# Designing a minibinder against ribosomal protein uL10

A phenylalanine stands among the leucines and valines of a helix in the large ribosomal subunit protein uL10, offering a partner a broad aromatic face. This protein was the target for a 67-residue minibinder built from two helices.

Target sequence: MALTKEQKEKILKNLKEKIARRKAMIFVDFSGLKVKDLSDLRQRLKQAKSELLVAKKTLMKIAFKEVKVKTDPKEIKGEIALVFGFEDEISPAKVVYQFSQENENLEILGGYIESQKDEFLDAEKMITLGQLPTKKELLANLVRVFSAPTTNLVNVLEGNLKGLIYALSAIKR

Starting binder: DLMEQYKKDQKKLFKKFFIEKKIILEKNKNKPEKERQKKIKKLKKKYKKKEYKLYDYYMKKFKKLLQ

Predicted structure:
């Protein structure tokens, strides 16, 4: 069933509003992703103050022209969706990367971040971004480390260095 | 390589924090627990600020590599 003009205008308005306030916008291919898995991804994104939005490529193209995003979504193969991050540039990339490692039907295609407004980051660069530590992760680590008992500090830092490096290196995950 | 440098510098700050914490506890072992904890809280604030500054420095460097 074709969308009405009013429905298309609502979708366009929604897209433009999210593009205007996003800190990251990530293109993903969700071809073959099951409804259960898509719901899981949406929940994980919600916890990261992020959102997955599915729209037709033709509507994406119209919205992108109006807000001067240079990507042509019709040139991207597959079933694409947009992941918007609203709190920071890294968390949405981290969520979609971690999900893609668990589910082969989600693939990162690239995207944009607020600090590099006009520069499209390809899939490899977006994946690298998703592996960086967030400020939230730094804070959690600081609380854990600063609360460690003083009598055990030397042993933790020197005697169990591999364990400490693993905990601090949770970035690999 | 840049991530390893960040981790190394972060570990140096943790080591300095624990050294200063040990000194504070030893110098104030005869004082009320509340006073010792107040000084430790100030130390935590000092090093939290240092860790955030280090993070911001390295995040700028990481983002330059993406350009």
């Amino acid at each position: 069933m074709a969308l009405t003009k009013e429905q298309k205008e609502k979708i366009l308005k929604n897209l433009k509003e999210k593009i205007a306030r996003r800190k990251a916008m990530i293109f993903v291919d969700f071809s073959g992703l099951k409804v259960k898995d898509l719901s899981d991804l949406r929940q994980r994104l919600k916890q990261a103050k992020s959102e997955l939005l599915v729209a037709k490529k033709t509507l994406m193209k119209i919205a992108f022209k109006e807000v001067k995003v240079k990507t042509d979504p019709k040139e991207i193969k597959g079933e694409i969706a947009l992941v918007f991050g609203f709190e920071d540039e890294i968390s949405p990339a981290k969520v979609v990367y971690q999900f893609s490692q668990e589910n082969e039907n989600l693939e990162i295609l690239g995207g944009y971040i607020e600090s590099q407004k006009d520069e499209f980051l390809d899939a490899e660069k977006m994946i690298t971004l998703g592996q960086l530590p967030t400020k939230k992760e730094l804070l959690a680590n600081l609380v854990r480390v600063f609360s460690a008992p003083t009598t055990n500090l030397v042993n933790v830092l020197e005697g169990n260095l591999k364990g400490l490096i693993y905990a601090l290196s949770a970035i690999k995950r | 390589d840049l991530m390893e440098q960040y981790k190394k510098d972060q570990k140096k700050l943790f080591k300095k924090f624990f050294i200063e914490k040990k000194i504070i506890l030893e110098k104030n072992k005869n004082k009320p627990e509340k006073e010792r904890q107040k000084k430790i809280k100030k130390l935590k604030k000092k090093y939290k600020k240092k860790e955030y500054k280090l993070y911001d420095y390295y995040m700028k460097k990481f983002k330059k590599l993406l350009q």

All structures and binding effects described here came from prediction, not from laboratory measurement.

At the start, the binder's Phe14, Phe17, Lys44 and Tyr47 gathered around that phenylalanine, the target's Phe146. The binder's second helix continued past the target's Leu142, Leu138, Pro133 and Leu132 toward Leu129. Every substitution was made in the binder, and each design was built on and compared with the current lead, initially the starting sequence.

## 1. Lysine 63 to isoleucine

Lys63, late in the second helix, formed a salt bridge with the target's Glu89 and a backbone hydrogen bond to Gln116. The isoleucine variant was predicted to be about as good a binder as the current lead, and was not kept.

Ile63 retained the hydrogen bond and, along with the binder's Gln67, packed against Gln116. This packing may have offset the lost salt bridge.

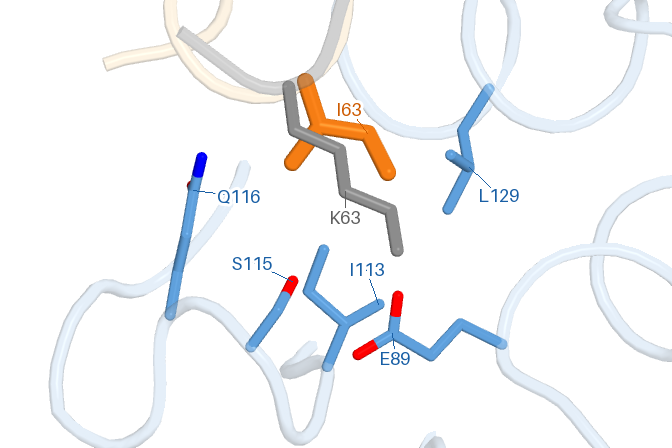
Lysine 63 to isoleucine near the target's Glu89, Gln116 and Leu129, with the old side chain gray, the new one orange and target residues blue. Each close-up shows one of several predicted models, with close polar atoms joined by dashes; the text counts only contacts that most of the models share.

## 2. Glutamine 10 to leucine and tyrosine 52 to leucine

Gln10, in the first helix, grazed the target's Leu138 and Asn141, while Tyr52, in the second, rested on Leu138. In the model, the pair made the binder far inferior to the current lead.

No reliable binding pose emerged. Both substitutions removed polar groups, but this design could not separate their effects.

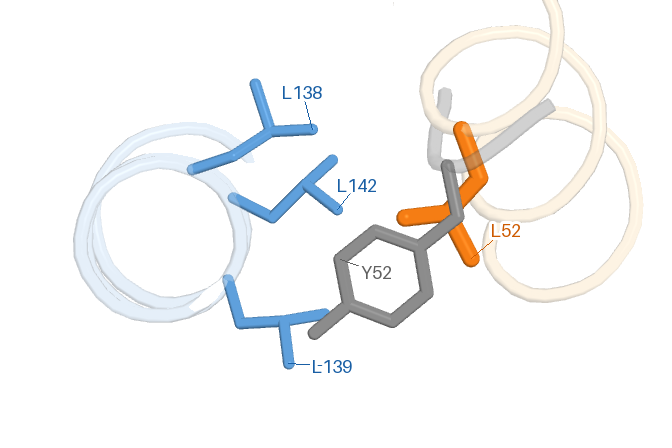
Tyrosine 52 to leucine, with the target's Leu138, Leu139 and Leu142.

## 3. Glutamine 10 to leucine

Here Gln10, lightly touching the target's Leu138 and Asn141, was changed alone. The substitution greatly weakened the predicted interaction.

Again the binder could not be placed with confidence, so Leu10 was enough to account for the previous result. Glutamine's amide may suit this partly polar edge, though such faint contacts hardly explained so large a loss.

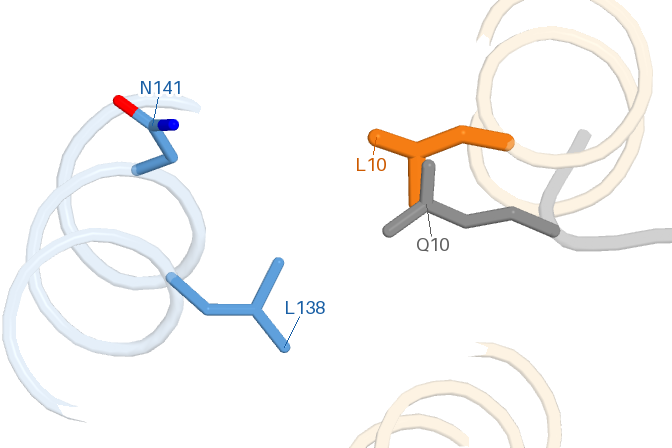
Glutamine 10 to leucine, with the target's Leu138 and Asn141.

## 4. Phenylalanine 17 to valine

Phe17, in the first helix, lay against the target's Phe146. With valine there, the binder was expected to bind much more loosely.

The model found no convincing pose. Valine is short and favors helices less, so it probably could not replace the contact between two aromatic rings.

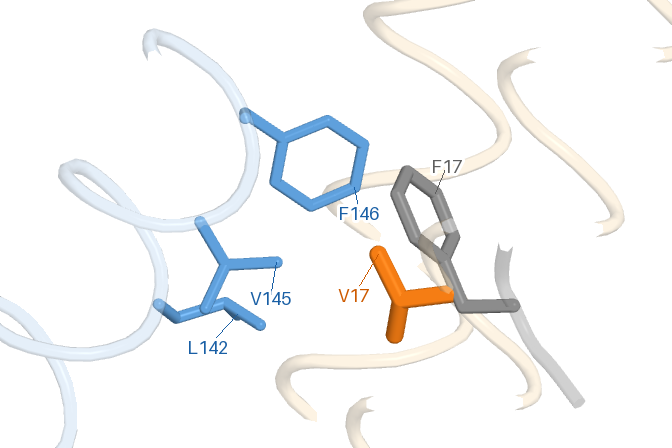
Phenylalanine 17 to valine, with the target's Leu142, Val145 and Phe146.

## 5. Methionine 59 to asparagine

Met59, in the second helix, covered the target's Leu132 and Pro133. For the asparagine variant, predicted affinity fell sharply.

Its placement on the target was uncertain. A flexible, nonpolar methionine can mold itself to this greasy loop, whereas a short amide would likely find few hydrogen-bonding partners there.

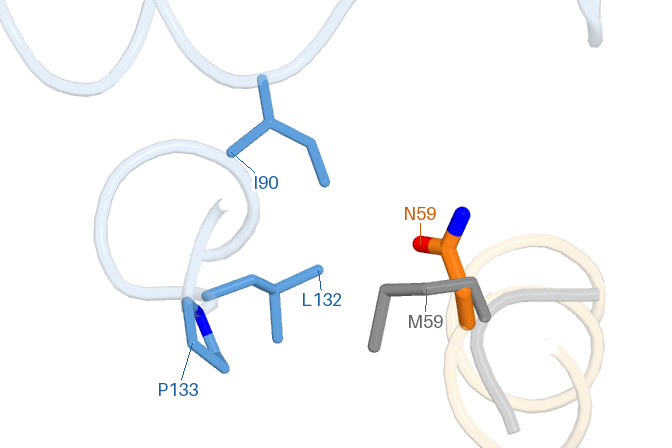
Methionine 59 to asparagine, with the target's Ile90, Leu132 and Pro133.

## 6. Lysine 44 to methionine and phenylalanine 62 to isoleucine

Near opposite ends of the second helix, Lys44 leaned on the target's Phe146 and Phe62 on Leu132. The variant was predicted to be a better binder and became the current lead.

Both new residues kept those partners. The binder's Lys63 also reached the target's Leu129, and Gln67 met Gln116. Methionine offers lysine's reach without a charge beside the ring, and the smaller isoleucine may have let the helix end settle closer. Either could have supplied the gain.

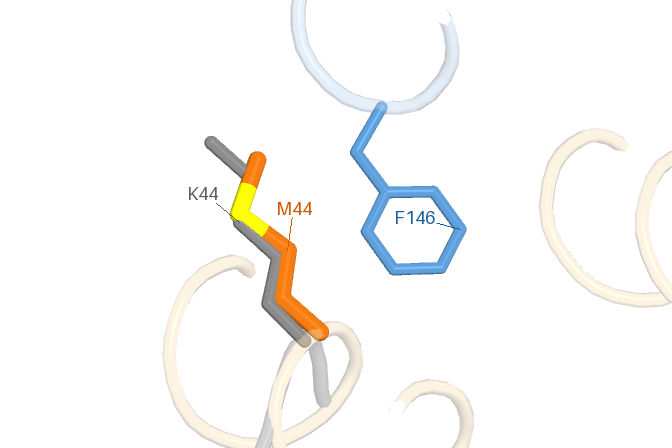
Lysine 44 to methionine, with the target's Phe146.

## 7. Lysine 12 to phenylalanine and phenylalanine 14 to tyrosine

In the first helix, Lys12 had no lasting target contact, while Phe14 sat on the target's Leu142, Val145 and Phe146. Together the substitutions left the modelled binder far inferior to the current lead.

Tyr14 kept the same partners and Phe12 found none. The binder's Glu51 gained the target's Leu138, while Lys63 lost Leu129. These changes explained little. A hydroxyl in a nonpolar patch could have been costly, as could an exposed ring at position 12.

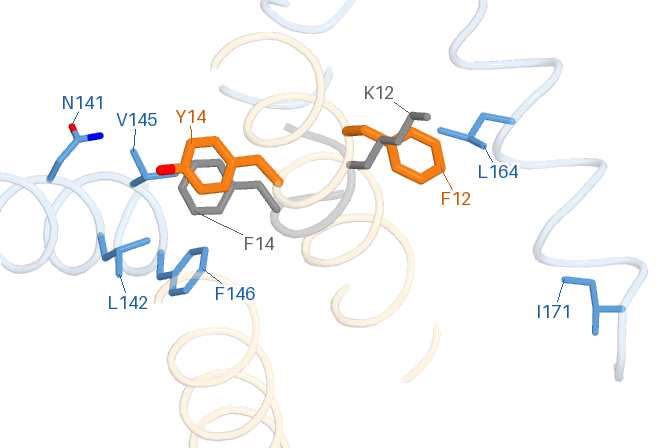
Phenylalanine 14 to tyrosine and lysine 12 to phenylalanine, with target residues including Leu142, Val145 and Phe146.

## 8. Glutamine 10 to tyrosine and tyrosine 47 to asparagine

Gln10 skimmed the target's Leu138 and Asn141, and Tyr47, in the second helix, pressed on Phe146. The pair markedly weakened the computed interaction.

Tyr10 packed on Leu138 and hydrogen-bonded to Asn141, and Asn47 still touched Phe146. However, the binder shifted: its Phe14 and Phe17 left the target's Phe146, and its Glu51 left Leu142. The new contacts apparently did not repay the disruption around the target's ring, which either substitution might have caused.

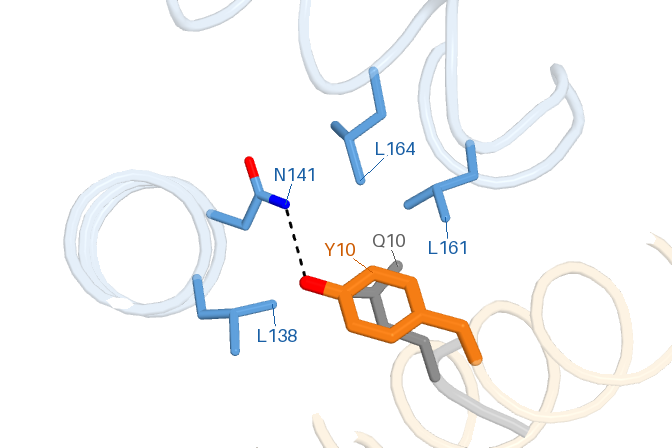
Glutamine 10 to tyrosine, with target residues including Leu138 and Asn141.

## 9. Phenylalanine 18 to serine and glutamate 51 to alanine

Phe18, in the first helix, contacted the target's Val145 and Leu153, and Glu51, in the second, lay on Leu142. With both substitutions the binder was predicted to bind more tightly, and this design became the current lead.

Ser18 made no steady contact, while Ala51 stayed on Leu142. The binder's Phe17 gained the target's Val145 and its Lys48 gained Phe146, although Phe14 lost Phe146. Removing a negative charge from a hydrophobic surface plausibly helped, but removing Phe18's bulk may also have allowed repacking.

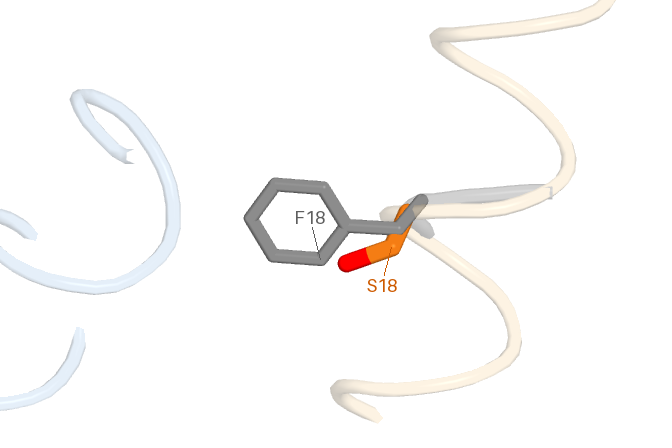
Phenylalanine 18 to serine, with the old binder laid onto the new pose and no target residue near enough to draw.

## 10. Lysine 63 to isoleucine

Lys63 still had its salt bridge to the target's Glu89 and its backbone bond to Gln116, and now also touched Leu129. For the isoleucine variant, predicted affinity rose, making it the current lead.

Ile63 kept the backbone bond and packed on the target's Ile90 and Leu129, while the binder's Leu66 lost its packing on Lys125. This same substitution had been neutral in design 1, where it reached neither Ile90 nor Leu129. The intervening changes, perhaps the neighboring Ile62, seem to have brought that hydrophobic patch within range.

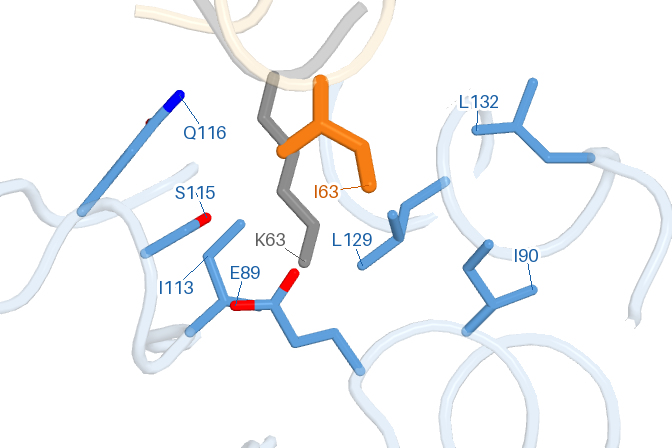
Lysine 63 to isoleucine, with target residues including Glu89, Ile90, Gln116 and Leu129.

## 11. Aspartate 9 to glutamate and phenylalanine 14 to isoleucine

Asp9, in the first helix, had no persistent target contact, and Phe14 spanned the target's Leu142 and Val145. The variant was modelled as a worse binder than the current lead.

Glu9 stayed clear of the target. Ile14 reached only Val145, which the binder's Phe17 no longer touched, suggesting that the smaller side chain left the patch underfilled.

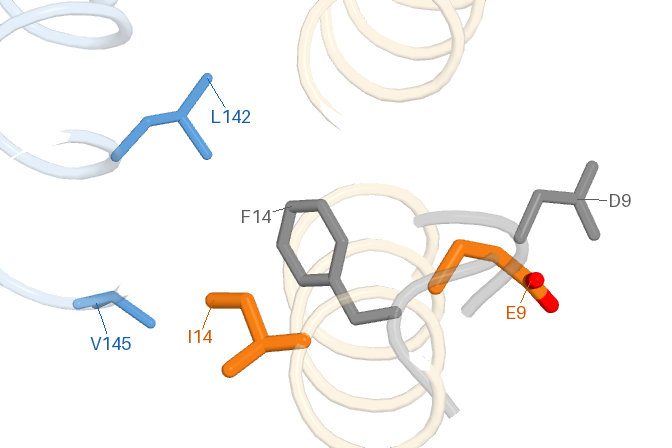
Phenylalanine 14 to isoleucine and aspartate 9 to glutamate, with the target's Leu142 and Val145.

## 12. Phenylalanine 14 to isoleucine

This time Phe14, bridging the target's Leu142 and Val145, was replaced alone. Isoleucine made the binder far inferior to the current lead in the prediction.

Ile14 again missed Leu142, and the binder's distant Ile63 lost the target's Ile90. The ring's breadth therefore seemed important. The contacts did not explain why the loss had been milder with Glu9 present.

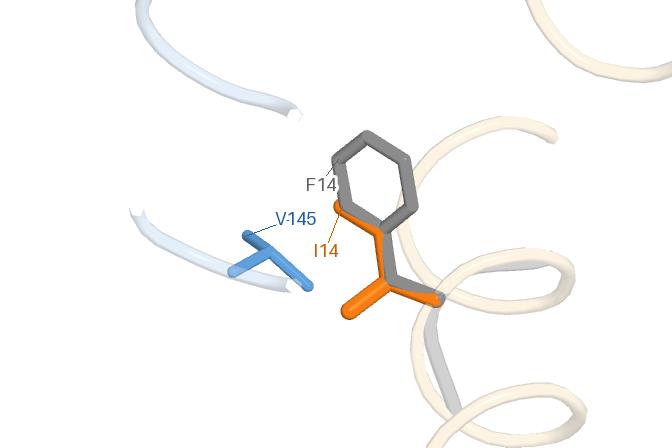
Phenylalanine 14 to isoleucine beside the target's Val145, with the old binder laid onto the new pose.

## 13. Tyrosine 6 to methionine and leucine 66 to histidine

Tyr6, early in the first helix, brushed the target's Pro133 and Leu138. Leu66, closing the second, packed on the target's Thr128 and Leu129 and made a backbone hydrogen bond to Lys125. The pair weakened the predicted interaction.

Met6 packed on the target's Leu132 and Pro133, while His66 turned to Glu124 and hydrogen-bonded with it. The pose moved, separating the binder's Tyr47 from the target's Phe146 and its Ala51 from Leu142. Those losses probably outweighed the new contacts, though neither substitution was tested alone.

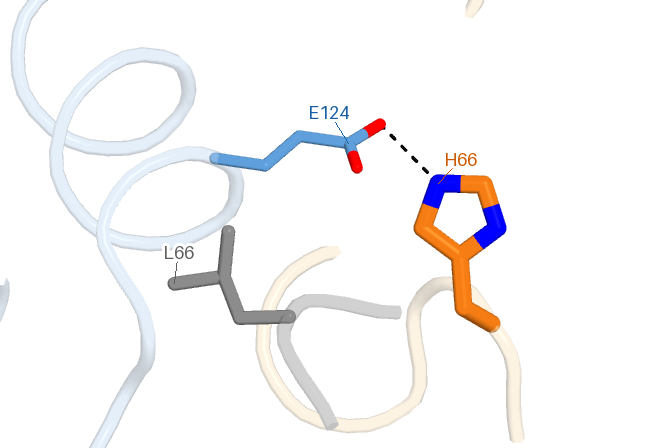
Leucine 66 to histidine beside the target's Glu124, with the old binder laid onto the new pose.

## 14. Tyrosine 6 to glutamine

Tyr6 made only glancing contact with the target's Pro133 and Leu138. With glutamine in its place, the binder was expected to hold the target far more loosely.

No trustworthy pose was found, which those light contacts did not explain. The ring may have shielded the interface edge or supported the binder's own fold.

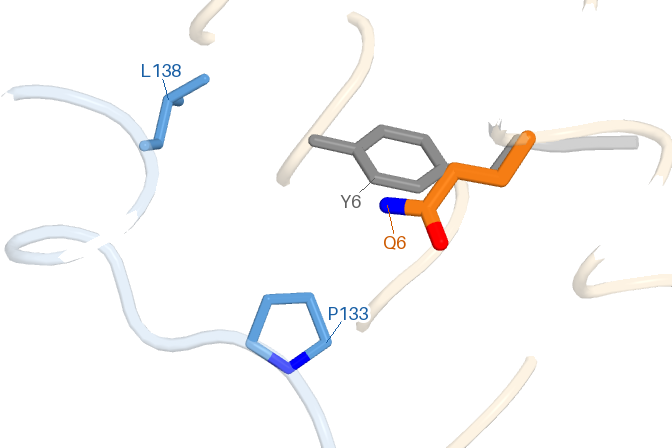
Tyrosine 6 to glutamine near the target's Pro133 and Leu138, with the variant laid onto the earlier design's pose.

## 15. Phenylalanine 14 to leucine and glutamine 67 to aspartate

Phe14 rested on the target's Leu142 and Val145, and the terminal Gln67 on Gln116. For this variant, computed affinity dropped steeply.

The model could not settle on a pose. The result fitted a preference for phenylalanine at position 14, although the added charge at the binder's tail could also have contributed.

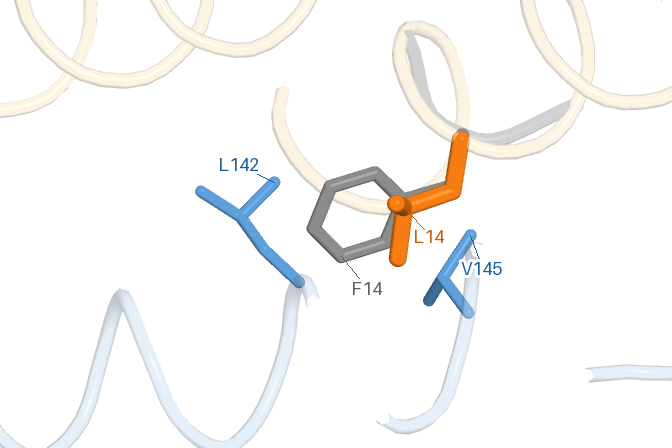
Phenylalanine 14 to leucine near the target's Leu142 and Val145, with the variant laid onto the earlier design's pose.

## 16. Leucine 25 to isoleucine and leucine 66 to valine

Leu25, in the first helix, had no steady target partner. Leu66 lay on the target's Thr128 and Leu129, with a backbone bond to Lys125. The variant was predicted to be a much worse binder than the current lead.

Ile25 picked up the target's Thr150. Val66 packed on Lys125 and Thr128 but lost Leu129 and the hydrogen bond, and the binder's Ile63 lost the target's Ile90. Valine may have been too short, though both new residues also branch close to the backbone, which helices tolerate less well.

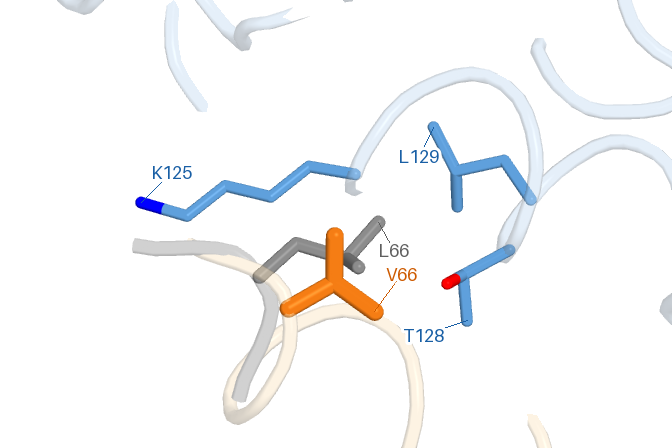
Leucine 66 to valine near the target's Lys125, Thr128 and Leu129, with the old binder laid onto the new pose.

## 17. Alanine 51 to valine and tyrosine 52 to isoleucine

Midway along the second helix, Ala51 touched the target's Leu142, and Tyr52 covered Leu138 and Leu142. The substitutions made the modelled binder inferior to the current lead.

Val51 contacted both leucines, but Ile52 only grazed the target's Lys135, Leu138 and Leu139. Losing the tyrosine's broad surface was a plausible cause, although crowding by valine could not be excluded.

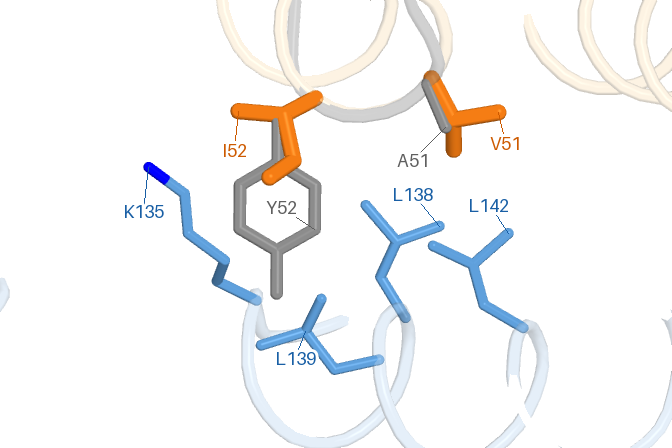
Tyrosine 52 to isoleucine and alanine 51 to valine near the target's Lys135, Leu138, Leu139 and Leu142, with the old binder laid onto the new pose.

## The final design

Design 10 was the best overall, with a confidently modelled interface and far better predicted binding than the start. It carried Ser18, Met44, Ala51, Ile62 and Ile63.

Final binder: DLMEQYKKDQKKLFKKFSIEKKIILEKNKNKPEKERQKKIKKLMKKYKKKAYKLYDYYMKKIIKLLQ

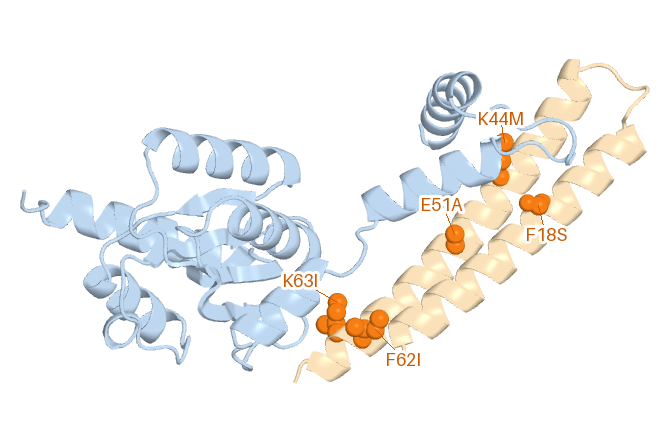
The whole final complex, with the target pale blue, the binder pale orange and side chains that differ from the start as orange spheres.

## What this target wants from a binder

The predictions favored continuous nonpolar coverage of the site. Around the target's Leu142, Val145 and Phe146, they favored phenylalanine at binder positions 14 and 17, accompanied by Met44, Tyr47 and a small, uncharged Ala51. In the middle, the binder's Tyr52 and Tyr55 covered the target's Leu138, and the flexible Met59 lay over Leu132 and Pro133. At the far end, the aliphatic Ile62, Ile63 and Leu66 fitted the patch formed by the target's Ile90, Leu129 and Leu132. Evidence from single substitutions was clearest for positions 14, 17, 59 and 63.

Polar contacts persisted from the binder's Asp56 to the target's Lys135 and from its Tyr55 to the backbone of Pro133, but neither was tested. The salt bridge to the target's Glu89 appeared dispensable.

The predictions argued against shrinking the rings at binder positions 14 and 17, placing a short polar residue at 59, or accepting new peripheral contacts that pull the binder off the target's Phe146. They also favored keeping the binder's Tyr6 and Gln10, which mattered more than their light contacts suggested.